Mutating a minibinder against anti-CBASS protein 2

The target is anti-CBASS protein 2 from Pseudomonas phage JBD67.

Target sequence: MDNQHRKIAGYRELTQDDIDLMNRVKAVGAELLALQAALAGRLSTDLEVKQAAAKASKLAPEHESSPECVELRRFLAAEPLRWAAIAKTDIQTGVMALVRAIAQPEGC

Starting binder sequence: SLSEEEEEALEELYSLAERLLEADDKEEAEKLKEEFNDLWFDSSSKVNYSIFSDPDFDKIMQKVMKKMRELDQ

Computed backbone of the complex, before any changes:
């Protein structure tokens, strides 16, 4: 670190170990977010496939008793895409909270 | 000190944070949340996380995290 300093009041000096841990937390969080994105993509494809199967299974528009229609209703009721979206925010804010726990900023 | 690139990345992050906090429309807020997090987690990003020890930055981040969680409700 070349000879500069940060504001002394209200600004805790971070060790290299702190900075390394923050960067590791960011990297692990990014990996988990990539898995979340892969899951969300798979669920979107599953929805499209189930919608097509339910549509193709009907003998008439009002016939909704086929196994494919039952499966589509089960899938929609579980709301897996909504829970995947909630997980994305939870991972993002959880990573930010871990970084804050390392930084330990001082109030005014 | 921060490099010029690190300073520019932090200025962009502040700008996105302010716009997110001011957004009243849910679709606009979700878009700004996505842009903020893309910058935050982008491996090519020059965001230097040591700035989290700055109390002024911390106050902004607490508001941002609260806003992001509120968008899910």
């Amino acid at each position: 670190m070349d000879n500069q300093h940060r504001k002394i009041a209200g600004y805790r000096e971070l060790t290299q170990d702190d900075i390394d841990l923050m960067n590791r937390v960011k990297a692990v969080g990014a990996e988990l977010l990539a898995l979340q994105a892969a899951l969300a993509g798979r669920l979107s494809t599953d929805l499209e496939v189930k919608q097509a199967a339910a549509k193709a299974s009907k003998l008439a528009p009002e016939h909704e008793s086929s196994p494919e229609c039952v499966e589509l209703r089960r899938f929609l009721a579980a709301e897996p895409l909504r829970w995947a979206a909630i997980a994305k925010t939870d991972i993002q804010t959880g990573v930010m909270a871990l970084v804050r726990a390392i930084a330990q900023p001082e109030g005014c | 000190s921060l490099s010029e690139e690190e300073e520019e990345a932090l200025e962009e992050l502040y700008s996105l944070a302010e716009r997110l906090l001011e957004a009243d429309d849910k679709e606009e807020a979700e878009k700004l949340k996505e842009e903020f997090n893309d910058l935050w987690f982008d491996s090519s990003s020059k965001v230097n996380y040591s700035i989290f020890s700055d109390p002024d930055f911390d106050k902004i981040m607490q508001k941002v995290m609260k806003k992001m969680r509120e968008l899910d409700q």

All structures and binding outcomes described here are computed by a model, and none has been measured.

Candidate 1 makes the binder mutation Asn37→Gln in helix 2, where the asparagine lies against target Gln92 and hydrogen-bonds to it. Predicted binding is reduced, so the starting sequence remains the working design. The glutamine touches target Lys88 and Gln92 but lacks the hydrogen bond. Its extra methylene probably carries the amide past the position that bond requires.

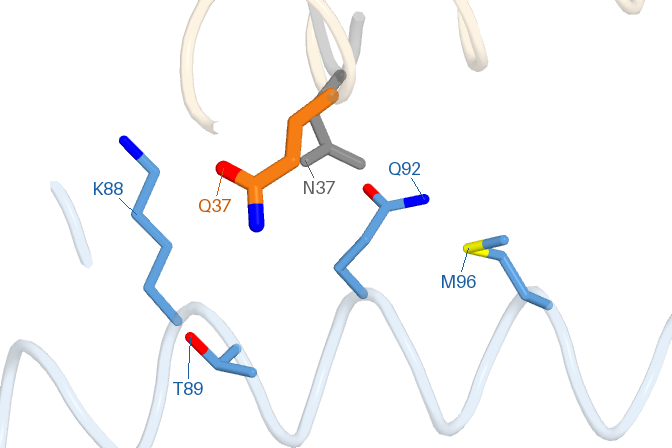
Asn37→Gln is shown near target Lys88 and Gln92, with the old side chain gray, the new one orange and target residues blue. Here and below, any dashes link polar atoms that lie close in one sampled model; a bond that most other predictions lack is treated as absent in the text.

Candidate 2 combines Tyr14→His + Leu20→Phe + Ala23→Ser + Tyr49→Phe. Of the original residues, only Tyr49 steadily touches the target, at Met22 and Lys26. Predicted binding is essentially unchanged, and the mutations are dropped. Binder Phe49 keeps both partners, which suggests that the ring matters more than the hydroxyl in this pose.

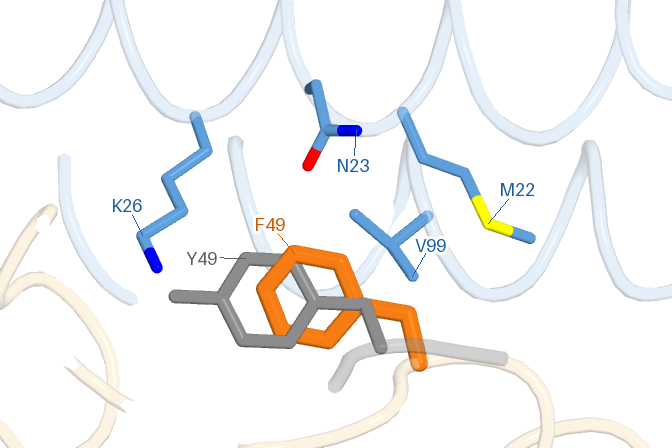
Tyr49→Phe is shown with target Met22, Asn23, Lys26 and Val99.

Candidate 3 carries Ser1→Gly + Tyr14→Ser + Asp54→Leu + Lys67→Glu. Among these sites, the sole steady contact is between binder Asp54 and target Tyr11. Predicted affinity holds about level, and the working design stays. The pose shifts: binder Leu54 meets target Ile8 and the binder's N-terminus hydrogen-bonds to target Asn3, while some packing on target Gln92, Val99 and Arg100 disappears. These gains and losses may cancel.

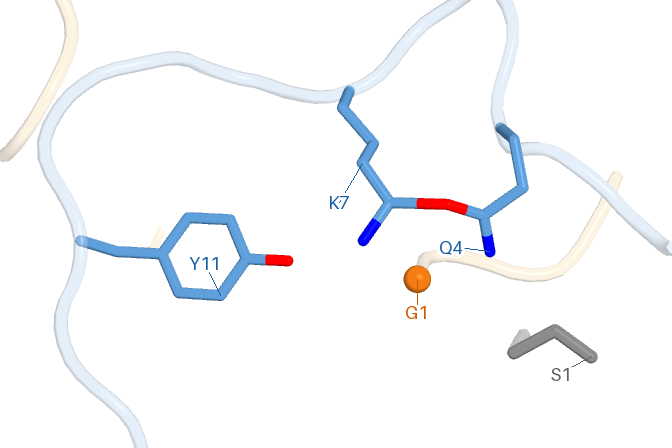
Ser1→Gly is shown with target Gln4, Lys7 and Tyr11.

Candidate 4 is Glu34→Gln + Phe36→Met + Pro55→Leu. The glutamate forms a salt bridge with target Lys88, the phenylalanine rests on target Met96, and the proline touches target Glu106. The modelled interface deteriorates, and the set is discarded. Binder Leu55 spreads over target Pro105 to Gly107, but the salt bridge becomes a hydrogen bond and binder Met36 only grazes target Met96. Losing either the charge pair or the ring's packing could account for the decline.

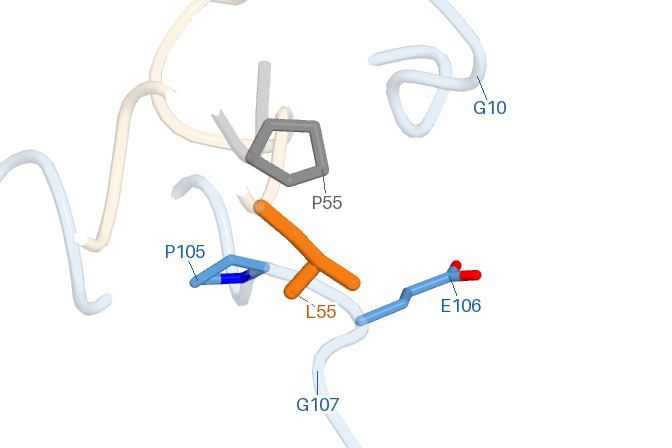
Pro55→Leu is shown with target Pro105, Glu106 and Gly107.

Candidate 5 introduces Ser44→Asp + Asp56→Glu + Arg69→Lys. The first two sites have no lasting target contact, while the arginine, in helix 4, leans on target Thr93. The combination is computed to be roughly neutral and is not kept. The lysine also touches target Thr93, so one long, positive side chain seems able to replace the other.

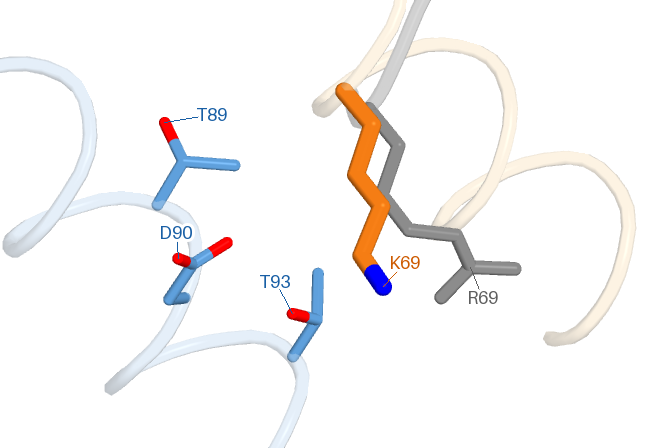
Arg69→Lys is shown with target Thr89, Asp90 and Thr93.

Candidate 6 alters helix 4 with Gln62→Glu + Met65→Tyr + Asp72→Thr. The glutamine brushes target Arg100, the methionine nestles among target Thr93, Met96 and Ala97, and the aspartate hydrogen-bonds to target Thr89. Predicted affinity falls, leaving the working design in place. Binder Glu62 gains a salt bridge to target Arg100, but Thr72 loses the hydrogen bond. Binder Tyr65 bonds to the backbone of target Met96 while giving up Thr93 and Ala97. A rigid ring may fit this patch less well than flexible methionine, although its effect is not isolated.

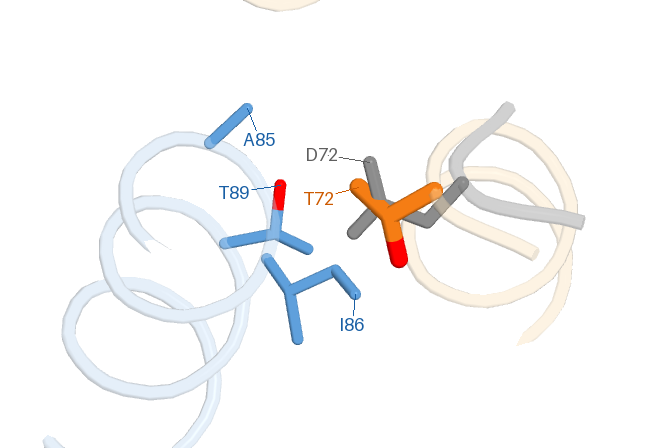
Asp72→Thr is shown with target Ala85, Ile86 and Thr89.

Candidate 7 brings Asp38→Lys + Ser53→Val + Gln62→Met. The aspartate has no steady partner, the serine hydrogen-bonds to the backbone of target Arg12, and the glutamine lightly touches target Arg100. Predicted binding is about the same, and nothing is carried forward. Binder Val53 exchanges the hydrogen bond for nonpolar contact with target Leu14 and Ala103, possibly an even trade.

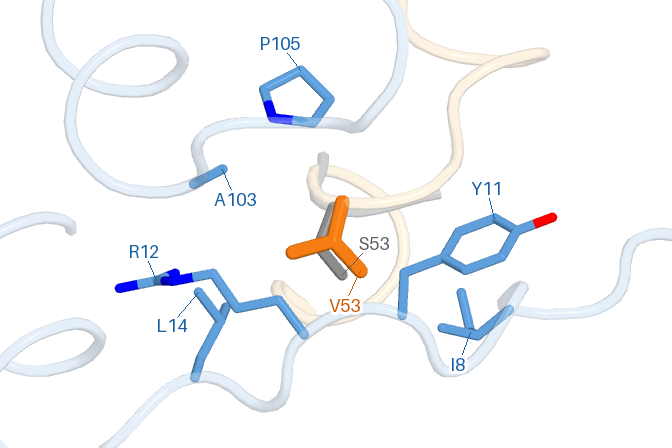
Ser53→Val is shown with target Arg12, Leu14 and Ala103.

Candidate 8 contains Ser1→Gln + Phe36→Ile + Ser53→Asp + Pro55→Ser. Binder Ser1 has no stable contact, and the others engage target Met96, Arg12 and Glu106, respectively. The set is computed to be unfavorable and is dropped. Binder Ile36 hardly reaches target Met96, Asp53 lies against target Tyr11, and Ser55 meets target Cys108. As in candidate 4, replacing binder Phe36 may be costly, though both candidates also replace Pro55. A carboxylate at position 53 may also suit its partly nonpolar surroundings poorly.

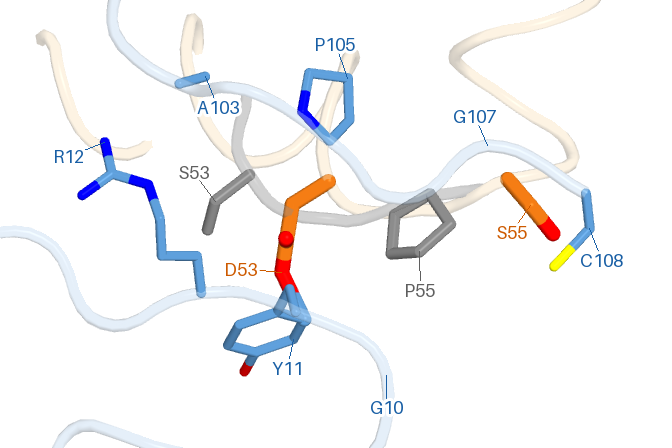
Ser53→Asp + Pro55→Ser are shown with target Tyr11, Arg12, Pro105 and Cys108.

Candidate 9 makes the single mutation Ser45→Tyr, at a helix 3 site with no steady target contact. Predicted affinity scarcely moves, and the working design keeps its serine. The tyrosine only skims target Asn23, Lys26 and Ala27, probably burying too little surface to help.

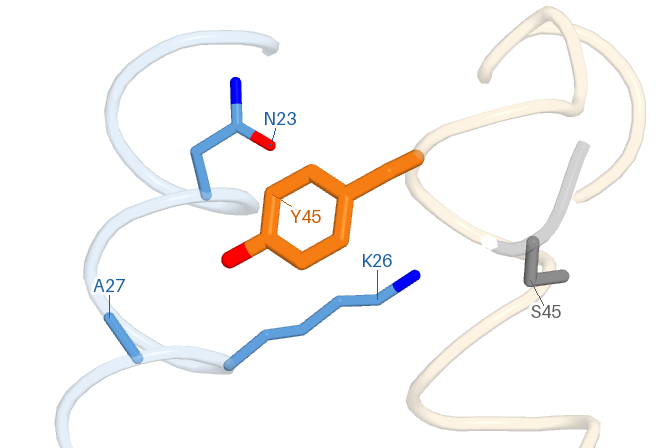
Ser45→Tyr is shown near target Asn23, Lys26 and Ala27, with the old binder superimposed on the new pose.

Candidate 10 joins Tyr14→Arg + Ser53→Ile + Asp56→Glu. Only the serine has a regular partner, the backbone of target Arg12. Predicted affinity rises sharply, and this becomes the working design. Binder Ile53 sits against target Tyr11, while the other new residues make no steady contact. Elsewhere, binder Ser43 gains a backbone hydrogen bond to target Lys26, and Ser45 meets target Met22. Hydrophobic packing by isoleucine is a plausible cause, since aspartate reaches the same tyrosine in an unfavorable candidate, but the gain belongs to the three mutations together.

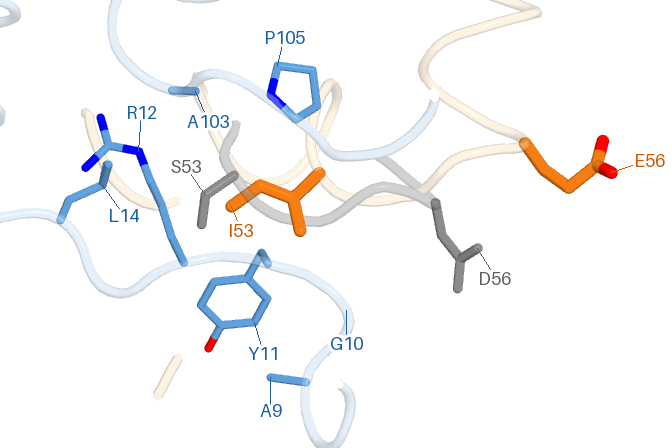
Ser53→Ile + Asp56→Glu are shown with target Tyr11, Arg12, Leu14 and Pro105.

Candidate 11 applies Ile53→Val + Gln62→Met + Met68→Gln. The isoleucine contacts target Tyr11, the glutamine grazes target Arg100, and the methionine now only brushes target Thr89 and Thr93. Predicted binding is greatly reduced, so candidate 10 stands. Binder Val53 touches target Tyr11, Leu14 and Ala103, Met62 rests on target Arg100, and Gln68 stays marginal. These local contacts do not explain so large a fall. The loss of hydrogen bonds from binder Ser43 and Ser45 to target Lys26 and Asn23 may contribute.

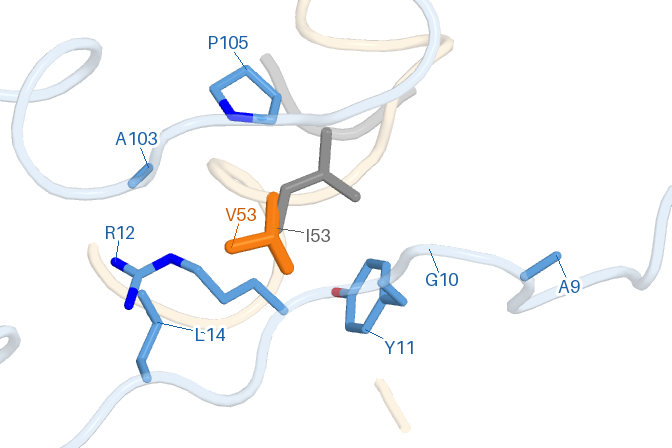
Ile53→Val is shown with target Tyr11, Leu14 and Ala103.

Candidate 12 is Ser50→Gln, at a helix 3 position lacking any steady target partner. The modelled interface improves slightly, and the mutation enters the working design. The glutamine has no steady partner either, but neighboring binder Tyr49 now reaches target Ala103, so the benefit may be indirect.

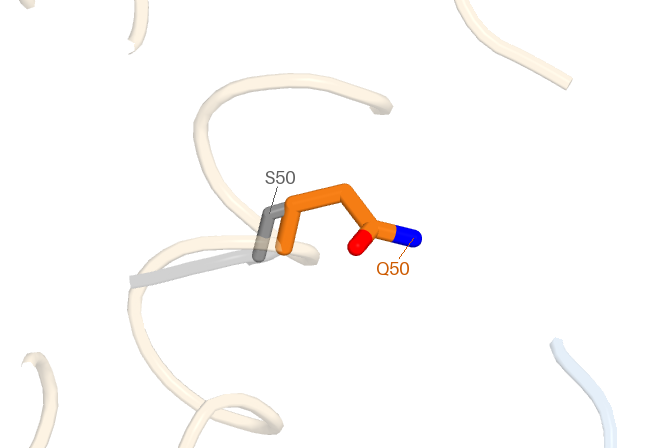
Ser50→Gln is shown, with no target residue near enough to draw.

Candidate 13 has Lys26→Tyr + Met65→Phe + Lys66→Glu. Neither binder lysine steadily contacts the target, whereas the methionine lies on target Thr93, Met96 and Ala97. These mutations are expected to reduce affinity substantially and are not adopted. Binder Phe65 keeps target Thr93 and Met96 but loses Ala97, and binder Lys33, Phe41 and Ser45 also lose packing. Together with candidate 6, this suggests that an aromatic ring fits position 65 poorly, although the changes in charge could matter too.

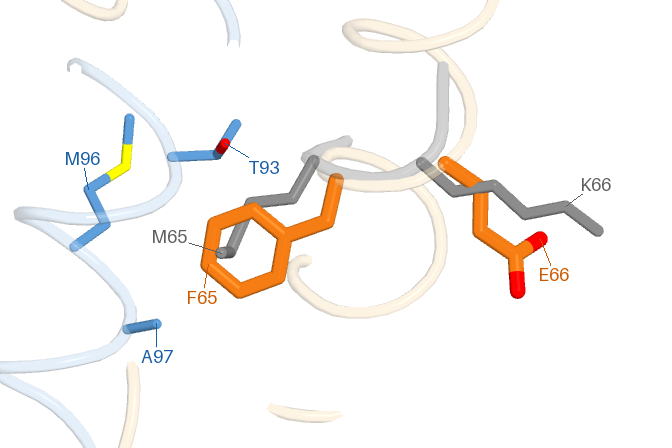
Met65→Phe + Lys66→Glu are shown with target Thr93, Met96 and Ala97.

Candidate 14 combines Trp40→Phe + Ser44→Asp + Ser45→Tyr + Arg69→Lys. The tryptophan covers target Lys26, Val95, Met96 and Val99, and binder Ser45 touches target Met22 and hydrogen-bonds to Asn23. Binder Ser44 grazes target Lys26, and the arginine grazes target Thr89 and Thr93. Predicted binding is slightly improved, and all four mutations are kept. Binder Phe40 retains target Met96 and Val99, Tyr45 settles on target Leu14 and Ile19, Lys69 meets target Thr93, and Asp44 remains peripheral. The tyrosine finds nonpolar partners that it lacks in candidate 9, so its value may depend on the surrounding sequence, but no single mutation can be credited.

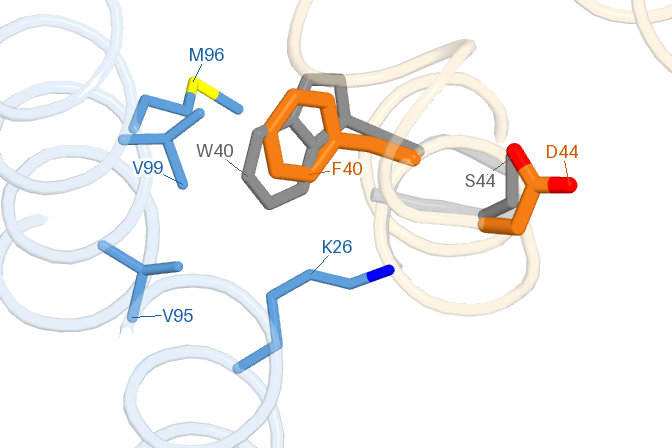
Trp40→Phe + Ser44→Asp are shown with target Lys26, Val95, Met96 and Val99.

Candidate 14 is the best design overall, with a confidently modelled interface and predicted binding far better than at the start. It carries Tyr14→Arg + Trp40→Phe + Ser44→Asp + Ser45→Tyr + Ser50→Gln + Ser53→Ile + Asp56→Glu + Arg69→Lys.

Final binder sequence: SLSEEEEEALEELRSLAERLLEADDKEEAEKLKEEFNDLFFDSDYKVNYQIFIDPEFDKIMQKVMKKMKELDQ

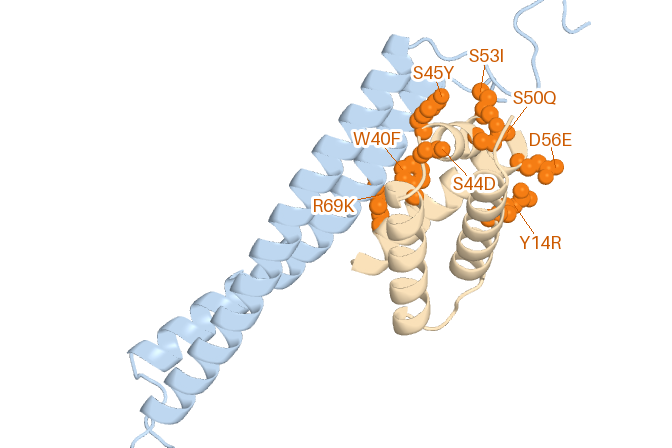
The whole final complex is shown with the target pale blue, the binder pale orange and side chains that differ from the start as orange spheres.

The predictions favor a binder that covers the target's helical surface around Met96 and Val99 with nonpolar side chains: aromatic rings at binder positions 36, 40 and 52, and methionines at 65 and 68. Binder Phe41 extends this patch to target Ala30, Leu33 and Val95. Nearby, the favored design places binder Ile53 against target Tyr11 and Pro105, and binder Tyr45 and Tyr49 against target Leu14.

Polar partners surround this core. Acidic binder Glu34 and Asp58 pair with target Lys88 and Arg100. Binder Asn37 hydrogen-bonds to target Gln92, binder Lys33 and Asp72 to target Thr89, and binder Asn48 and the Ser43 backbone to target Lys26.

The predictions argue most directly against lengthening binder Asn37 to glutamine. With less certainty, because the mutations come in groups, they disfavor aromatic rings at 65, losing the ring at 36, neutralizing 34, and valine or aspartate rather than isoleucine at 53. Extra contacts with the target's first few residues come with no predicted gain, so preserving the core and its polar rim appears to matter more.